Side-chain swaps in a nanobody modelled against the protease Prp

The surface covered by the nanobody consisted mainly of one helix, which mixed hydrophobic, polar and charged side chains, together with a neighbouring loop from near the N-terminus. It belonged to Prp, a ribosomal processing cysteine protease from Eubacteriales. Binding was never measured: all structures and effects described here were computed by a model that predicts structure.

Target sequence: MLTARFKLDRQDRVVSFHLDGHAGTAVKGENIICAAASAIAQTAIGSLQDIARIEPDYQAEDGLIRCQVLYNSEDRDQLIQAASLMGSVRIGCMQLEDSYGSQYITCIDER

Starting nanobody: DVQLQASGGGSVQAGGSLRLSCVASQNISRFFAVGWYRQVPGSQRERVALILLGIPKYAGSVEGRFTISRDNAKNSIYLQMNNLKPEDSAVYYCRARGGYEYWGQGTQVTVSS

Structure prediction before any mutation:
Amino acid sequence: MLTARFKLDRQDRVVSFHLDGHAGTAVKGENIICAAASAIAQTAIGSLQDIARIEPDYQAEDGLIRCQVLYNSEDRDQLIQAASLMGSVRIGCMQLEDSYGSQYITCIDER
Amino acid sequence: DVQLQASGGGSVQAGGSLRLSCVASQNISRFFAVGWYRQVPGSQRERVALILLGIPKYAGSVEGRFTISRDNAKNSIYLQMNNLKPEDSAVYYCRARGGYEYWGQGTQVTVSS
Repeated sequence: MLTARFKLDRQDRVVSFHLDGHAGTAVKGENIICAAASAIAQTAIGSLQDIARIEPDYQAEDGLIRCQVLYNSEDRDQLIQAASLMGSVRIGCMQLEDSYGSQYITCIDER
Repeated sequence: DVQLQASGGGSVQAGGSLRLSCVASQNISRFFAVGWYRQVPGSQRERVALILLGIPKYAGSVEGRFTISRDNAKNSIYLQMNNLKPEDSAVYYCRARGGYEYWGQGTQVTVSS
């Protein structure tokens, strides 16, 4: 089972996400879901770097992807881009949860 | 901030049909998933039918008998239930999910032998 945790600020922007597959080891079909969630997260990280021009604090390794953005830019366009990219990970993971079921991927919002 | 109002429930004999409706207070096109769930007392709520990104999905127990649809112009989600069985008796709840999840108040379906 994959767990996707999202920390939201007061403006409902995703400040950080944490994808952890350790709790779901040995489940058949989990590799496909982990690959899908990884692609969503890594696309967002790359887009933060190449489109928004923001370097996130991130770590990506087997069974773990985490990413955090501080939203401290004075450029309004960068802030909107970063919020949209971080938010797309949450939406994508929620769509995976509805597609495959909570026994394969669970999304948790935190404040 | 989104309200869902379910209706169309009632009592029907086995083999009959009912059509459930769910009207949303806002444009339903913004939700990536809309669907119907049901619950009998003492049991967990179970998925009956779902439209996920335009693709309908059904529980095995209702496939071929129930049809989910949506009408974005009327902000409405429907469940056509044919060939009803006593096992289909439950409170039926509509659901809409985007960034947040919203539930209707439920509508009772009772199927007698």

Residues were numbered sequentially along each chain, without an antibody numbering scheme. In the starting model, binder F32 in CDR1 and L52 and L53 in CDR2 lay against the target helix. Binder R47, R95 and R97 converged on target D98, while the CDR3 residues G99 and Y100 hydrogen-bonded to target R90 and to target D12 and R111, respectively. Each variant was made from, and compared with, the best design so far, called the baseline.

(1) L52I replaced a CDR2 leucine that rested against target D98 and S99. The modelled interaction got stronger, and this variant became the baseline. The isoleucine touched S99 alone, but binder F32 now reached target D98 and binder K57 hydrogen-bonded to the backbone of target S99. Branching closer to the main chain may have let the neighbouring residues settle more favourably against the helix.

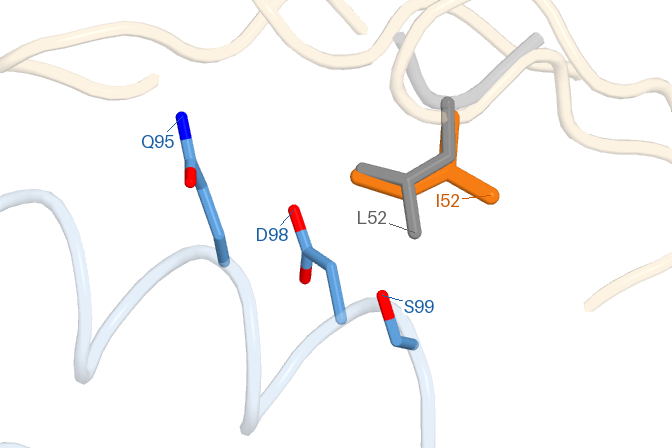
L52I beside target Q95, D98 and S99, with the old side chain in gray, the new one in orange and target residues in blue. The close-ups each come from a single predicted structure, whose polar contacts are dashed; the description keeps to bonds found in a majority of the models.

(2) G98K put a long, positive side chain on a CDR3 glycine that only grazed target M94. The swap was predicted to diminish binding sharply, and the model could no longer place the nanobody with confidence. So slight an original contact did not explain the loss; the loop may have needed a backbone shape that glycine adopts most easily.

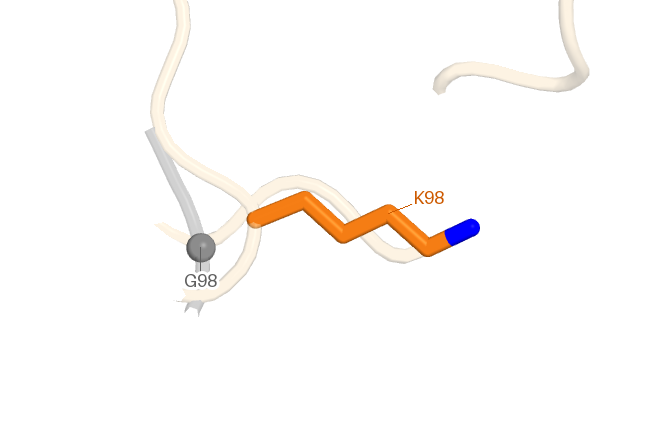
G98K overlaid on the baseline pose, with no target residue near enough to draw.

(3) G98L tried a hydrophobic side chain at the same glycine, at the edge of target M94. By the model, this variant was far less likely to bind. No reliable binding arrangement emerged. Since an uncharged residue fared like lysine, the difficulty probably lay in having a bulky side chain here, whatever its charge.

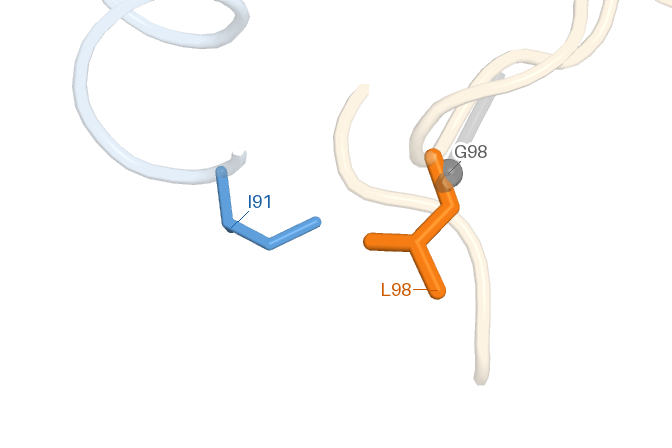
G98L superimposed on the baseline pose, near target I91.

(4) R97T shortened a CDR3 arginine that lay along target M94 and D98 and formed salt bridges with target E97 and D98. The modelled interaction became much weaker, leaving the nanobody's position uncertain. Threonine is neutral and short, so it presumably could neither pair with the acids nor cover the methionine.

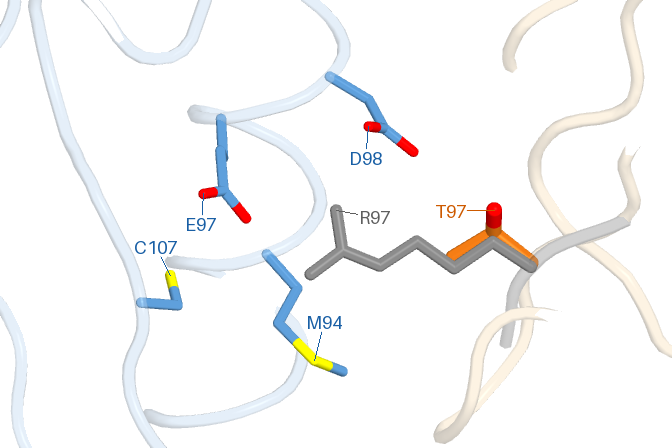
R97T laid over the baseline pose, with target M94, E97, D98 and C107.

(5) A33P changed a CDR1 alanine that made only marginal contact with target D98. Predicted binding was severely impaired, and no dependable complex was obtained. Proline restricts the backbone and lacks an amide hydrogen, so it may have disturbed the local structure supporting the adjacent binder F32.

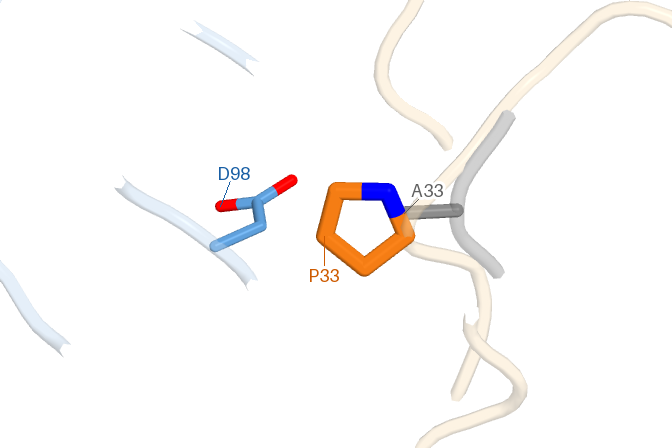
A33P set on the baseline pose, next to target D98.

(6) F32Y added a hydroxyl to the CDR1 ring that sat against target I91, M94, Q95 and D98. Small as it was, the addition made the modelled interaction far weaker. The model did not settle on a placement. A ring this closely surrounded may have had no room for a hydroxyl, or no partner to offer it.

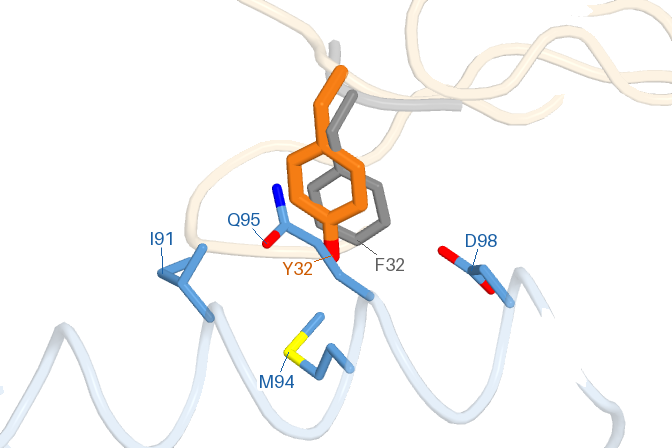
F32Y among target I91, M94, Q95 and D98.

(7) R97K kept the positive charge of the arginine that bridged target E97 and D98 and leaned on M94. The variant was much less likely to bind, according to the model, and its docking was unreliable. Charge alone appeared insufficient. Arginine's broad, flat guanidinium group reaches farther than lysine's amine and can share hydrogen bonds between neighbouring acids more readily.

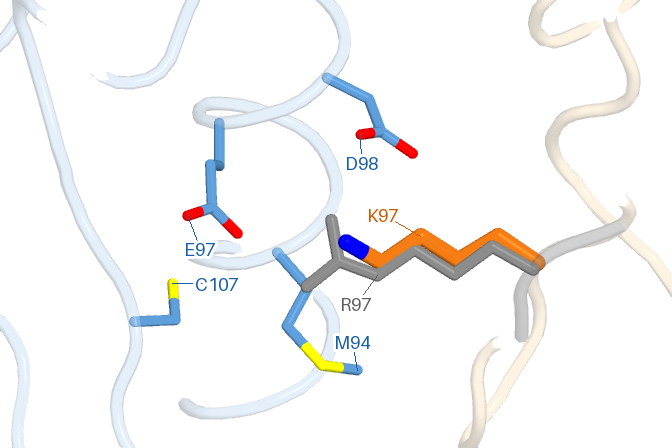
R97K overlaid on the baseline pose, facing target M94, E97 and D98.

(8) A33G removed the methyl group from the alanine at the fringe of target D98. A steep fall in binding was predicted, with no trustworthy pose. The faint target contact offered little explanation. Taken with the proline variant, the result suggested that alanine helped hold the nanobody's own shape, which glycine could loosen and proline distort.

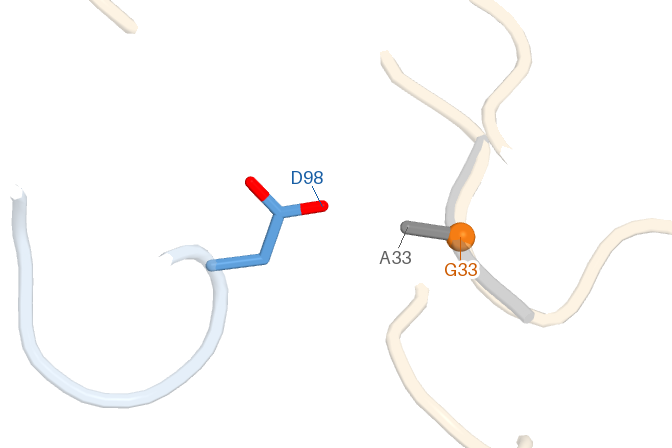
A33G superimposed on the baseline pose, beside target D98.

(9) F32L exchanged the aromatic ring lying on target I91, M94, Q95 and D98 for a smaller aliphatic group. This was predicted to impair binding greatly, and the complex became ill defined. Leucine preserved the hydrophobic character but probably lacked the broad face needed to cover this part of the helix.

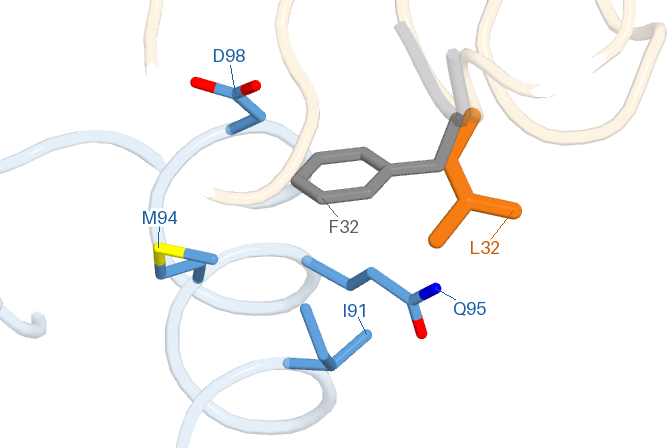
F32L laid over the baseline pose, with target I91, M94, Q95 and D98.

(10) K57Y replaced the CDR2 lysine that hydrogen-bonded to the backbone of target S99. The modelled interaction weakened drastically, and the nanobody could not be positioned with any certainty. A flexible amine is well suited to finding a backbone carbonyl, whereas a rigid, neutral tyrosine may have been unable to make the same approach.

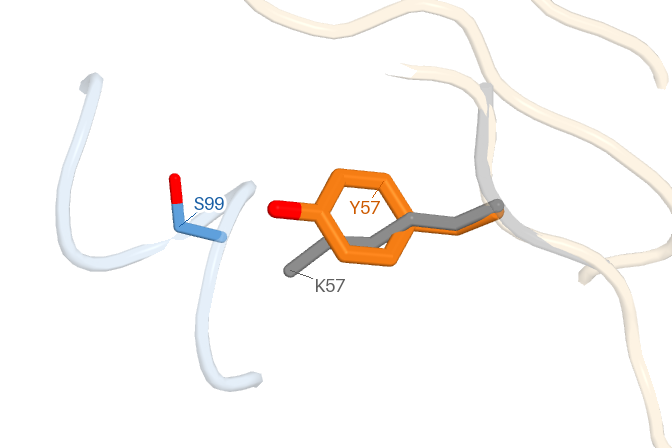
K57Y set on the baseline pose, near target S99.

(11) R97F offered a flat aromatic ring in place of the arginine that contacted target M94 and paired with E97 and D98. The model judged binding far less likely and gave no convincing arrangement. Phenylalanine could in principle have covered the methionine, but it would have left the acids without their partner.

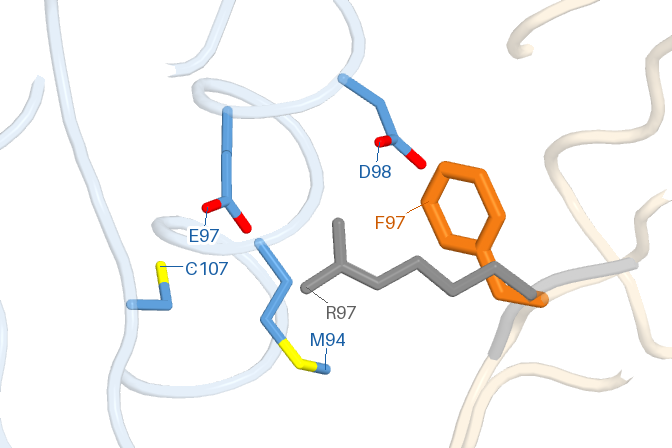
R97F overlaid on the baseline pose, with target M94, E97, D98 and C107.

(12) R97L placed an aliphatic residue at that same junction of target M94, E97 and D98. Again the swap was predicted to diminish binding heavily, and the pose was unresolved. Threonine, lysine, phenylalanine and leucine together pointed to a need for arginine's particular combination of reach, charge and hydrogen-bonding geometry.

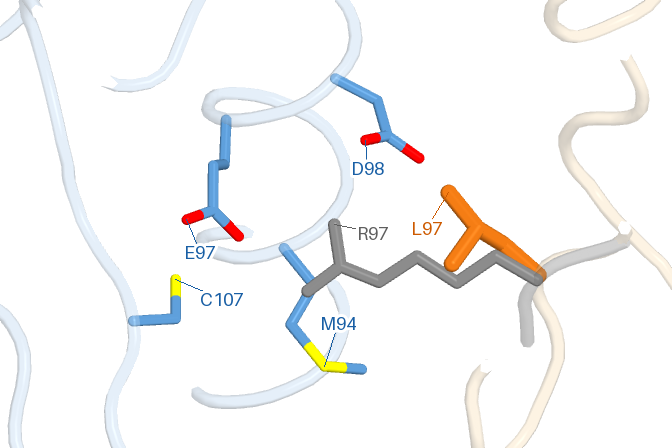
R97L superimposed on the baseline pose, opposite target M94, E97 and D98.

(13) I52Q made a polar residue of the CDR2 isoleucine that touched target S99. The modelled interaction grew much weaker, and no placement was well supported. Although its target neighbour was polar, this position seemed to need a compact hydrophobic group, such as leucine or isoleucine, perhaps to brace the surrounding binder residues.

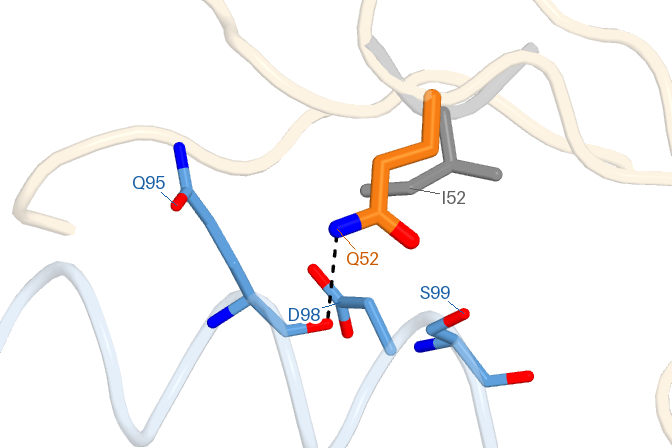
I52Q next to target Q95, D98 and S99.

(14) G99Y introduced a large aromatic residue at a CDR3 glycine whose backbone hydrogen-bonded to target R90. The swap was predicted to boost binding greatly, and the variant, carrying L52I/G99Y, became the baseline. The tyrosine kept the bond to R90, lay against target I91 and added a hydrogen bond to the backbone of target D12. Binder Y100 also came to rest against D12, while binder F32 lost its contact with target D98. The gain probably arose because one side chain now linked the target's helix and loop.

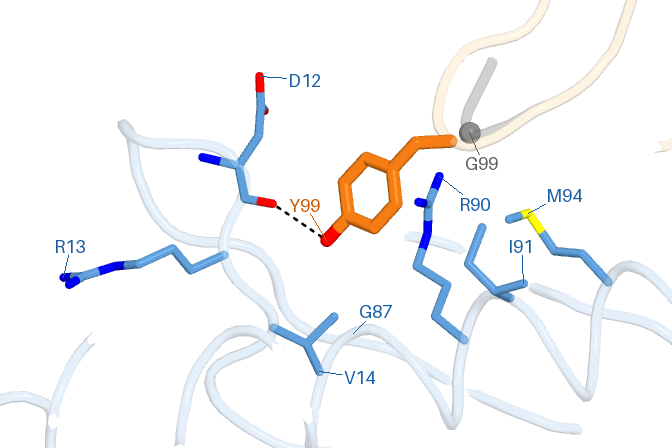
G99Y with target D12, R13, V14, G87, R90, I91 and M94.

(15) F32L was tried again on the new baseline, where the phenylalanine lay against target M94 and Q95. Binding was predicted to be strongly impaired here too. This time the contacts could be followed: leucine kept Q95 but lost M94, binder L53 parted from target Q95, and binder R97 lost its salt bridge with target E97. The ring thus appeared to help seat residues in the other two CDRs as well.

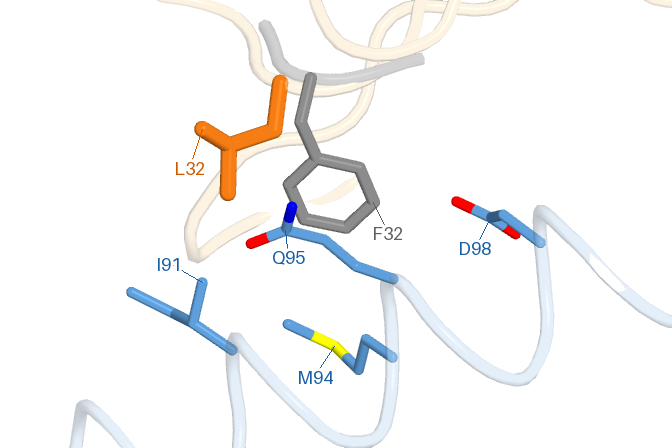
F32L beside target I91, M94, Q95 and D98.

(16) F32W enlarged the ring that covered target M94 and Q95. By the model, the nanobody became far less likely to bind, and its orientation was left in doubt. With tyrosine, leucine and tryptophan all disfavoured, the site seemed closely matched to phenylalanine in size and shape.

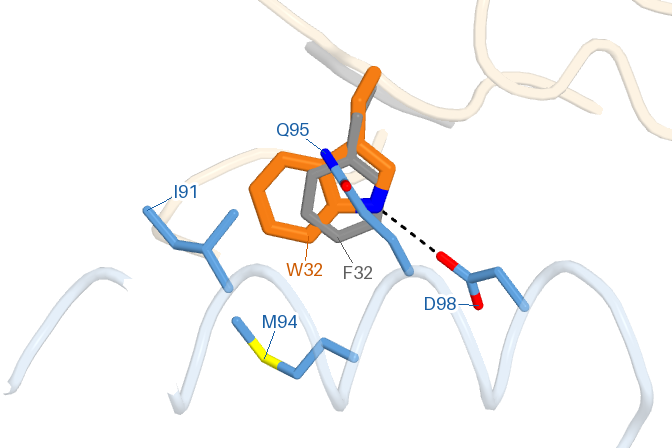
F32W among target I91, M94, Q95 and D98.

(17) I52H substituted an imidazole for the isoleucine, which in this baseline touched both target D98 and S99. The modelled interaction was much weaker, and no credible docking resulted. Histidine, like glutamine, brought polar atoms and a different shape to a position that apparently preferred aliphatic packing.

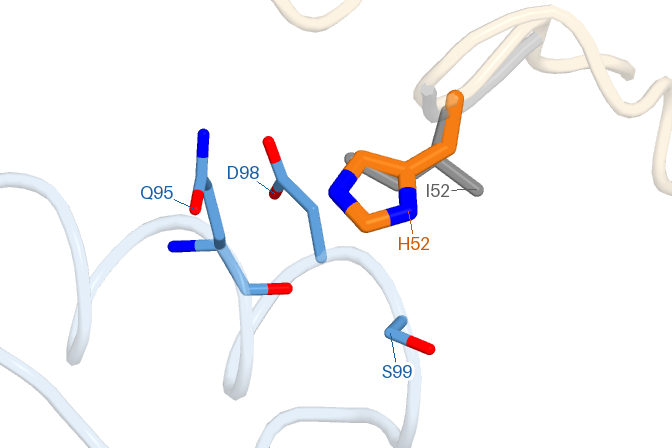
I52H near target Q95, D98 and S99.

(18) G98R put arginine at the CDR3 glycine that now brushed target I91 and M94. A large loss of binding was predicted, and the model found no secure position for the nanobody. The result matched those for lysine and leucine, again suggesting a constraint within the loop, although small side chains remained untested.

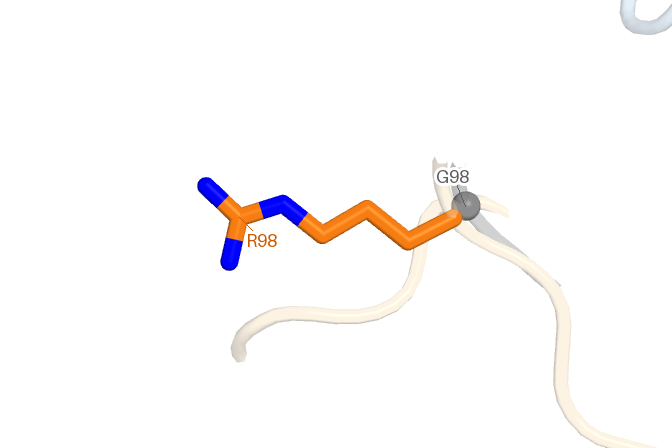
G98R, with no target residue within drawing range.

(19) Y99T shrank the tyrosine that lay on target I91 and hydrogen-bonded to target R90 and the backbone of D12. The modelled interaction got weaker, and the baseline was retained. Threonine preserved only the main-chain bond to R90, which glycine had also made. Its hydroxyl was presumably too close to the backbone to reach D12, and it had no ring to lay against I91.

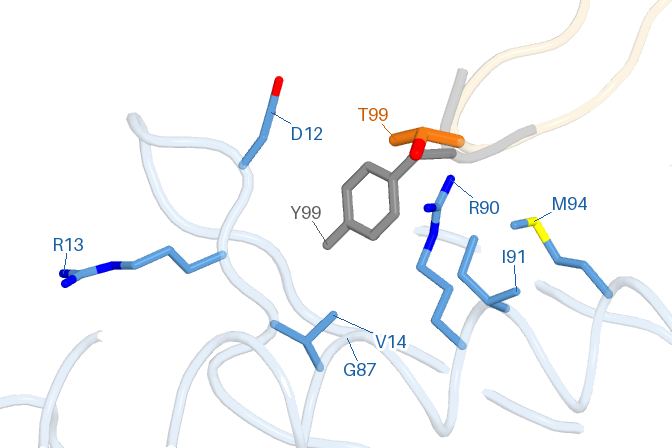
Y99T with target D12, R90, I91 and neighbouring residues.

The best design overall was L52I/G99Y. It was predicted to bind far better than the starting nanobody, although its interface was modelled with only moderate confidence.

Final nanobody: DVQLQASGGGSVQAGGSLRLSCVASQNISRFFAVGWYRQVPGSQRERVALIILGIPKYAGSVEGRFTISRDNAKNSIYLQMNNLKPEDSAVYYCRARGYYEYWGQGTQVTVSS

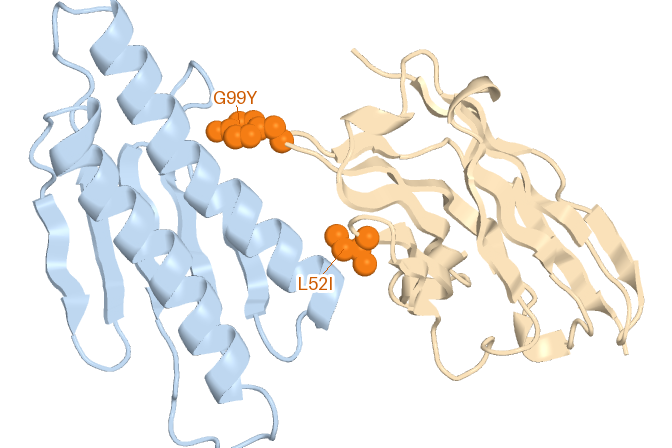
The whole final complex, with the target in pale blue, the binder in pale orange and the side chains changed by L52I/G99Y as orange spheres.

The predictions favoured a binder that met the target's acidic patch with arginines. Binder R47, R95 and R97 all formed salt bridges with target D98 in the final model, and R97 also engaged target E97 and M94. Of these, only R97 was varied, and even lysine did not stand in for it. Over target M94 and Q95, the model preferred phenylalanine at binder position 32. Beside target D98 and S99, it favoured isoleucine over leucine at position 52, with lysine at 57 to bond to the target backbone. At position 99 it favoured tyrosine, long enough to cover target I91 and reach the backbone of target D12, alongside binder Y100.

The swaps to avoid, on these predictions, were polar residues at binder position 52, rings larger than phenylalanine or a leucine at 32, tyrosine at 57, a short side chain at 99 and any of the tested replacements for R97. Binder A33 and G98 were also best left alone despite hardly contacting the target, probably because they maintained the shape that presented their neighbours to it.